Mutations in a nanobody against a Pantoea DUF1795 protein

Target, the DUF1795 domain-containing protein from Pantoea: MNFTQFEARVRQWPAISFTTIILSRHHTDYEIYAIDDSSAVKTRLYLCQADNENHASLLIKQFTFWLMKINAAQRAGQEEKGSTEIPLLSE

Starting nanobody binder, numbered sequentially along the chain: QLQLVESGGGLVQAGGSMRLSCAASGSIADDVMGWHRQAPGKQRELVAAILDGTEVYDDSVKGRFTISRDNTKNTVYLQMNSLKVEDTAVYYCARYLIVDGRLSAYWGQGTQVTVSS

Predicted complex (target, then binder):
Amino acid sequence: MNFTQFEARVRQWPAISFTTIILSRHHTDYEIYAIDDSSAVKTRLYLCQADNENHASLLIKQFTFWLMKINAAQRAGQEEKGSTEIPLLSE
Amino acid sequence: QLQLVESGGGLVQAGGSMRLSCAASGSIADDVMGWHRQAPGKQRELVAAILDGTEVYDDSVKGRFTISRDNTKNTVYLQMNSLKVEDTAVYYCARYLIVDGRLSAYWGQGTQVTVSS
């Protein structure tokens, strides 16, 4: 997965502000999710499965960095956060 | 436990330049490293971050600030050019550690940058 694909996935849910990348271990799987850690519901977006703990660590770092990039660009256009009809693309 | 020591802050005139340094006590080559700042009465905000050779900047500093890393010295830098009064803040170096399957920030003590007009 590259940044363009990641951004497209995250922006499919424009009402959700994904803030955090998490590793979830379910049975033998290393599953990586993006979450809205600021809400009580903790909406989860499945991103991918890692092969092992080291691979999961690399993915957590990469996806967190990409979230920082998306959120930095959105901050200029969404400082008035509270509107529900925000476009998928923010300045 | 890796320690971070920021340095290079101080008083500077608007339009001037300053370079912040963040020396780590061990390797940072594989880590997300960043700079954040907190102005009085405001929340701490991301200024810049680096992972490998890829950089992210807040739009308010893009084109004026440059984050860089010297892995042989375990040091992260923030070169700040064309400084403005609104850049006045405490600047924090950050290293992100994986704790319970998520990245958490570890901060230095911060260095004050004051830009006078």

All structures and binding outcomes described here were computed, not measured.

1. The first step made Tyr57→Asn/Tyr96→Ile/Ile98→Thr in the starting binder, which served as the reference. Tyr57 had grazed target Ala72, while in CDR3 Tyr96 had rested on target Met68 and Ile98 on target Ser57 and Lys61. The variant was predicted to bind less tightly and was dropped. It could not be placed reliably on the target, although smaller side chains may have loosened the packing.

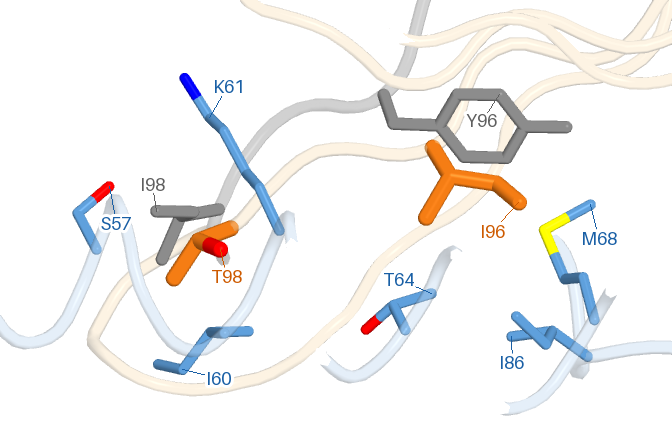
Tyr96→Ile/Ile98→Thr near target Ser57, Lys61 and Met68, with old side chains gray, new ones orange and target residues blue. Each close-up shows one of several predicted models, with close polar atoms joined by dashes; the text goes by what most predictions agree on, which may be fewer bonds.

2. Ala49→Tyr/Ile98→Asp altered a CDR2 alanine lying against target Phe65 and the isoleucine beside target Ser57 and Lys61. Introducing the pair lowered predicted affinity, and the reference stood. No dependable pose emerged; crowding by tyrosine and partial burial of aspartate were both plausible causes.

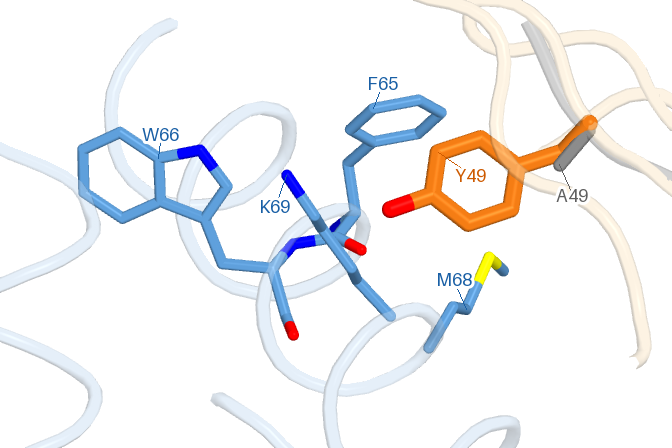
Ala49→Tyr, overlaid on the reference pose, near target Phe65, Trp66 and Met68.

3. Glu55→Thr/Val56→Thr changed two CDR2 neighbours: Glu55 had brushed target Phe65, and Val56 had leaned on target Phe65 and Lys69. Computed affinity decreased, and the variant was set aside. Its position on the target was uncertain, so contacts offered no explanation.

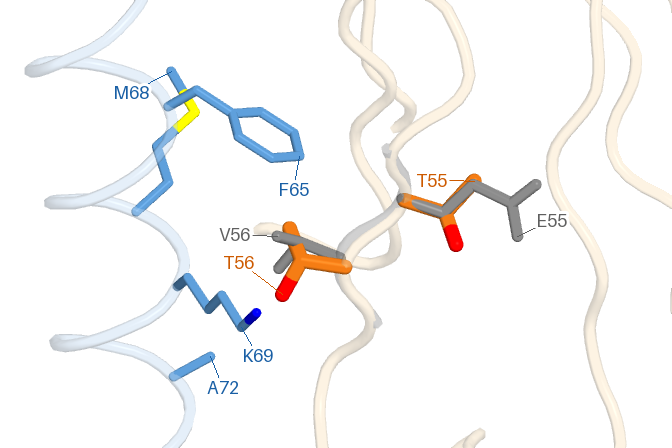
Glu55→Thr/Val56→Thr beside target Phe65 and Lys69.

4. Gly101→Asp/Leu103→Met fell in CDR3, where Gly101 had shared a backbone hydrogen bond with Leu23 of a target strand and Leu103 had touched Ile60 and Thr64 of a target helix. The modelled complex was tighter, and this variant became the reference. Asp101 kept the hydrogen bond, settled against target Leu23 and formed a salt bridge with target Arg25. Met103 retained the helix contacts, reached target Lys61 and hydrogen-bonded to target Ile21, backbone to backbone. Charge pairing and a closer fit along the strand probably helped, though neither mutation was tested alone.

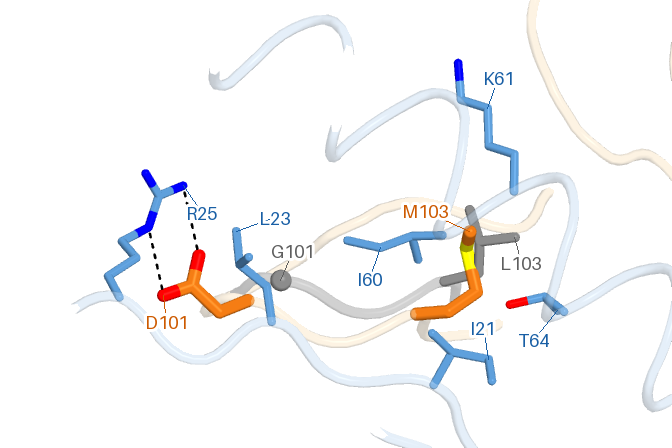
Gly101→Asp/Leu103→Met among target Ile21, Leu23, Arg25, Ile60 and Thr64.

5. Val56→Gln/Asp101→Tyr replaced the valine on target Phe65 and Lys69 and the aspartate paired with target Arg25. The mutations sharply lowered predicted affinity and were discarded. No trustworthy pose resulted, but a neutral tyrosine could not have preserved the salt bridge, which may account for part of the loss.

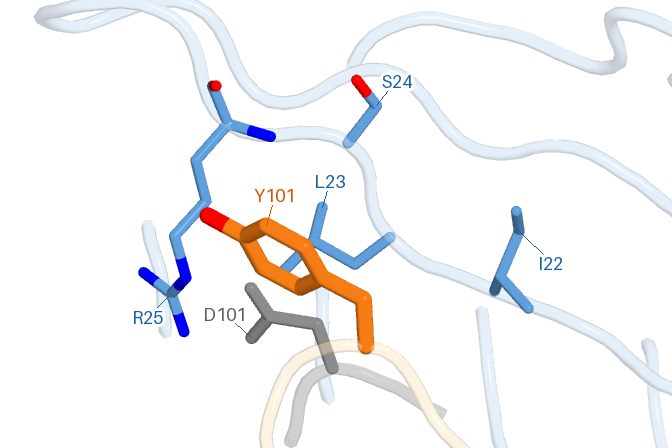
Asp101→Tyr, overlaid on the reference pose, near target Leu23 and Arg25.

6. In Ala49→Val/Arg102→Phe, the alanine had touched target Phe65, and the arginine had lain on target Ile22 while pairing with Asp37 in a target loop. Computed affinity fell far below that of the reference, which was kept. The binding geometry was unresolved. Loss of the positive charge, or a branched side chain in a tight space, may have been responsible.

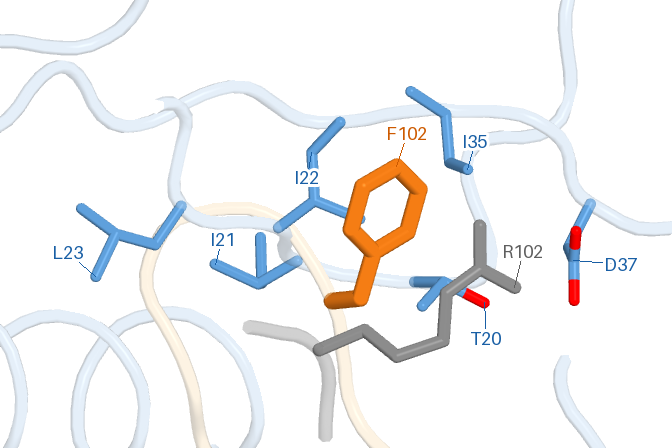
Arg102→Phe, superposed on the reference, near target Ile22 and Asp37.

7. Leu51→Val/Asp101→Leu changed a CDR2 leucine touching target Gln62 and Phe65, along with the aspartate at target Leu23 and Arg25. The variant was predicted to bind far less tightly and was abandoned. With no reliable pose, the likely costs could only be inferred: a shorter reach to the helix and no countercharge for target Arg25.

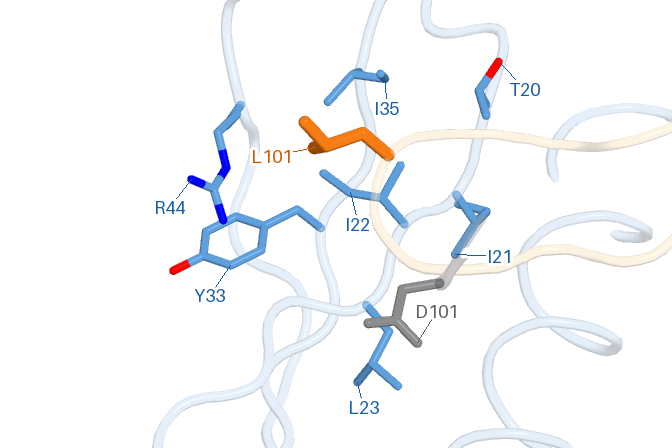
Asp101→Leu, superposed on the reference, near target Ile22, Leu23 and Tyr33.

8. The next step combined Val32→Gln/Val56→Lys/Arg102→Lys. Val32 in CDR1 had contacted target Lys61 and Met68, Val56 target Phe65 and Lys69, and Arg102 target Ile22 and Asp37. Together the mutations greatly reduced expected affinity, and none was kept. The model found no convincing arrangement. Two hydrophobic contacts had been given polar side chains, and the new Lys56 may have repelled target Lys69.

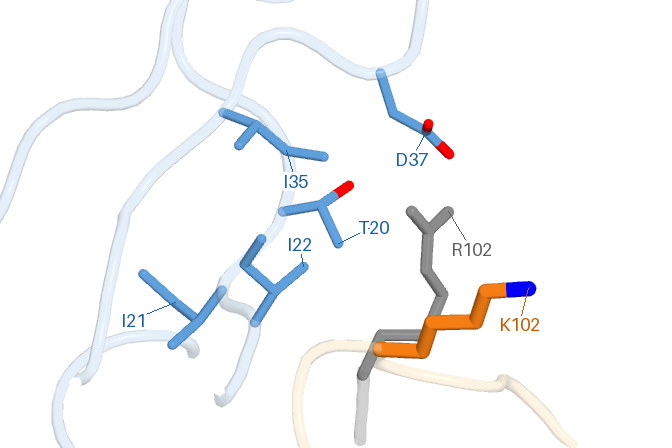
Arg102→Lys, overlaid on the reference pose, near target Ile22 and Asp37.

9. Val56→Tyr/Asp101→Gln again exchanged the valine against target Phe65 and Lys69 and the partner of target Arg25. Predicted affinity decreased steeply, leaving the reference in place. No pose was well defined. Glutamine offered hydrogen bonding without charge, perhaps a poor substitute beside arginine, though the bulky tyrosine could equally have interfered.

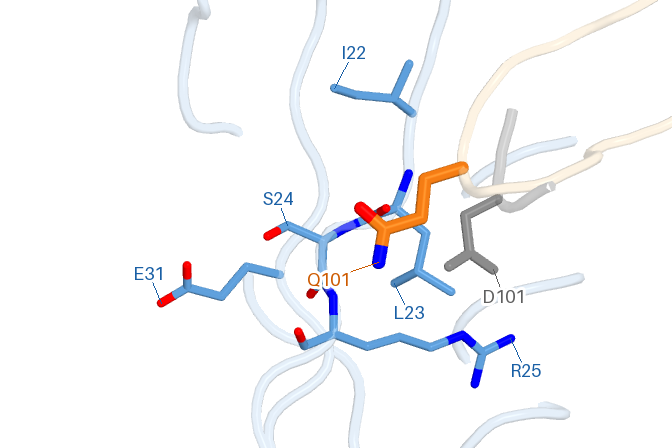
Asp101→Gln, superposed on the reference, near target Leu23, Arg25 and Glu31.

10. Val32→Pro/Met103→Ile replaced the valine on target Lys61 and Met68 and the methionine linking target Ile21 with Ile60, Lys61 and Thr64. The modelled complex was much weaker, and the variant was dropped. Its placement was doubtful. Proline may have distorted CDR1, or the branched isoleucine may have fitted poorly where the flexible methionine had lain.

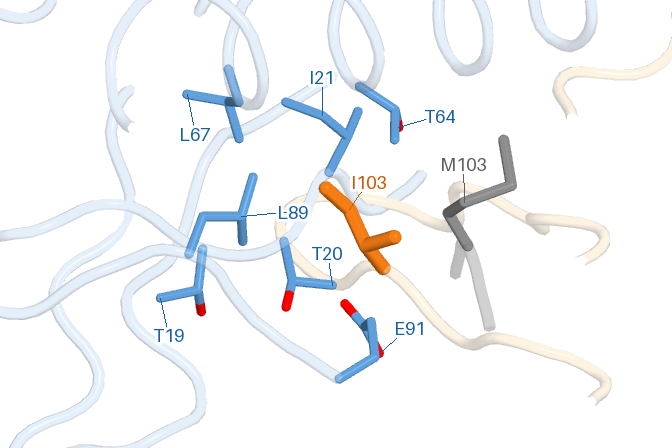
Met103→Ile, overlaid on the reference pose, near target Ile21 and Thr64.

11. Val56→Thr/Ile98→Leu altered the valine beside target Phe65 and Lys69 and the isoleucine then touching target Ser57 and Ile60. Introducing them greatly raised predicted affinity, and both passed into the new reference. Thr56 kept valine's partners, Leu98 touched only target Ile60, and a salt bridge from binder Asp31 to target Lys61 disappeared. These contacts did not explain the gain. Leucine's shape may have suited the helix better, since Val56→Thr had been part of a losing pair in step 3, but the backgrounds differed.

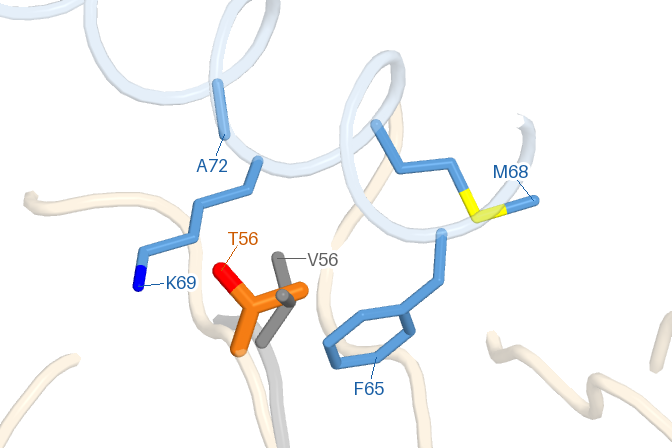
Val56→Thr beside target Phe65 and Lys69.

12. Glu55→Thr/Ser104→Arg involved a glutamate that skimmed target Phe65 and a CDR3 serine with no lasting target contact. Computed affinity roughly matched that of the reference, which was retained. Thr55 still only skimmed the ring and Arg104 found no steady partner, suggesting that both positions were peripheral.

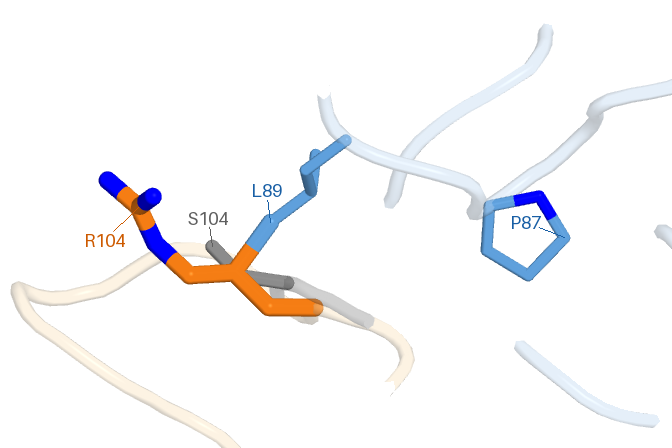
Ser104→Arg with target Pro87 and Leu89.

13. In Gly53→Asp/Glu55→Thr/Ala105→Pro, the glycine and alanine had made no persistent target contact, and the glutamate only a glancing one with target Phe65. The variant was predicted to bind more tightly and became the reference. The new residues added no contacts, but the salt bridge between binder Asp31 and target Lys61 returned. The benefit was probably indirect, perhaps through proline stiffening CDR3 or aspartate reshaping CDR2.

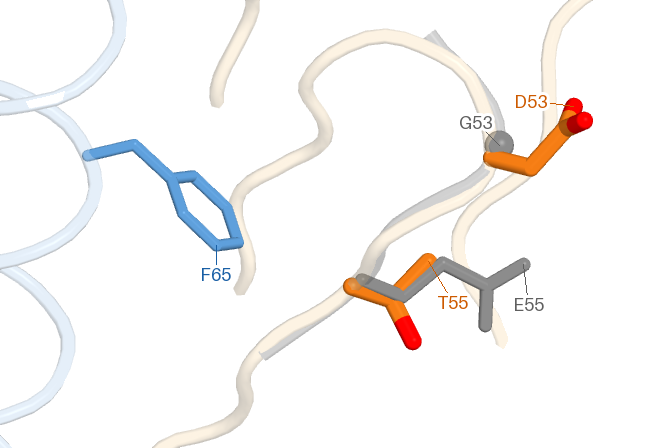
Gly53→Asp/Glu55→Thr with target Phe65.

14. Leu51→Glu/Thr54→Trp changed two residues on target Phe65, the leucine also touching target Lys61 and Gln62. The pair lowered expected affinity severely and was rejected. Both new side chains still met Phe65, but Glu51 no longer reached Gln62. The binder also lost its Asp31 salt bridge and a backbone hydrogen bond from Leu46 to target Arg75. A carboxylate against an aromatic ring, or tryptophan's bulk, may have shifted the binder on the helix.

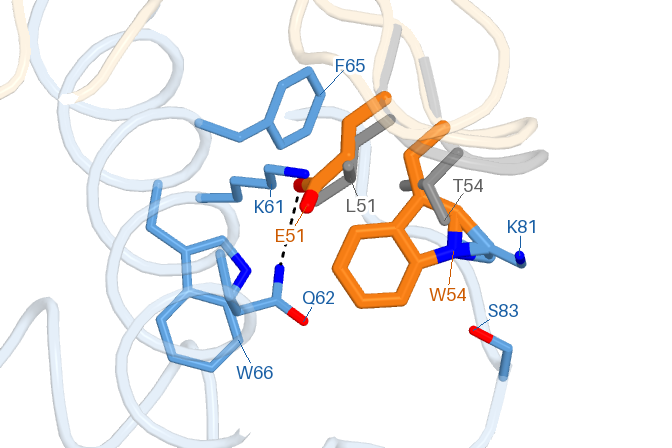
Leu51→Glu/Thr54→Trp near target Lys61, Gln62 and Phe65.

15. Val32→Thr/Leu51→Tyr/Tyr96→Leu spanned all three CDRs. Val32 had touched target Lys61 and Met68, Leu51 target Lys61, Gln62 and Phe65, and Tyr96 target Thr64 and Met68. Predicted affinity decreased greatly, and the reference stood. Tyr51 preserved leucine's contacts, whereas Thr32 lost target Lys61 and Leu96 lost target Thr64. Thinner coverage of the helix was a plausible cause.

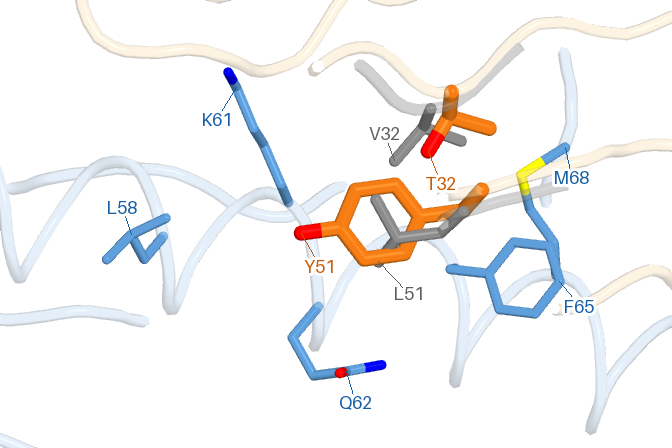
Val32→Thr/Leu51→Tyr near target Lys61, Gln62, Phe65 and Met68.

16. Tyr57→His/Met103→Arg replaced the tyrosine grazing target Ala72 and the methionine held against target Ile21, Ile60, Lys61 and Thr64. The modelled complex was far weaker, and the mutations were not adopted. No credible pose was obtained, but arginine would presumably have brought a positive charge into a largely nonpolar site beside target Lys61.

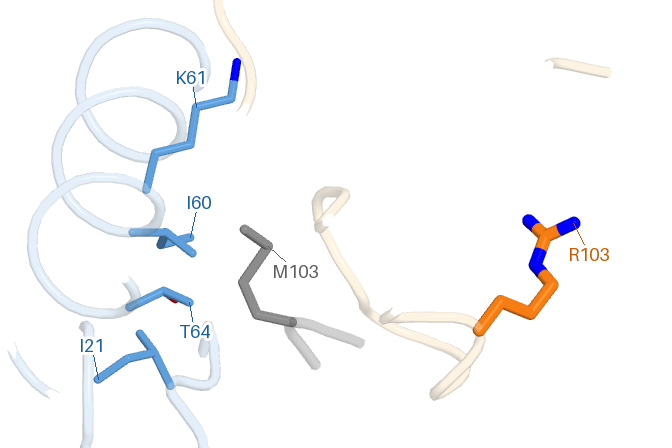
Met103→Arg, superposed on the reference, near target Ile21, Ile60, Lys61 and Thr64.

The best design came from step 13 and was predicted to bind far more tightly than the starting nanobody, with a confidently modelled interface. It carried Gly53→Asp/Glu55→Thr/Val56→Thr/Ile98→Leu/Gly101→Asp/Leu103→Met/Ala105→Pro.

Final sequence: QLQLVESGGGLVQAGGSMRLSCAASGSIADDVMGWHRQAPGKQRELVAAILDDTTTYDDSVKGRFTISRDNTKNTVYLQMNSLKVEDTAVYYCARYLLVDDRMSPYWGQGTQVTVSS

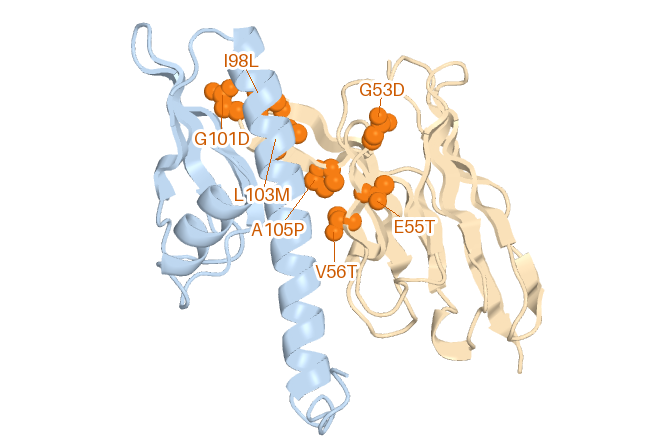
The final complex, with the target pale blue, the binder pale orange and side chains that differ from the start as orange spheres.

The predictions favored a binder that covered the target helix with mostly uncharged side chains. Binder Ala49, Leu51, Thr54 and Thr56 surrounded target Phe65; binder Val32, Leu46 and Tyr96 covered target Met68; and binder Leu98 and Met103 met target Ile60. Along the target strand, the preferred CDR3 made backbone hydrogen bonds from positions 101 and 103, with an acid at 101 for target Arg25, arginine at 102 for target Asp37 and a flexible hydrophobic chain at 103. Binder Asp31 and Asp58 supplied countercharges for target Lys61 and Arg75.

The predictions disfavored variants that replaced binder Asp101, Arg102, Val32, Leu51 or Tyr96, enlarged position 49, 54 or 56, or put a charge at 51, 56, 98 or 103. Peripheral positions 53, 55, 104 and 105 left more room for change. Because every step combined mutations, these preferences applied most securely to the combinations tried.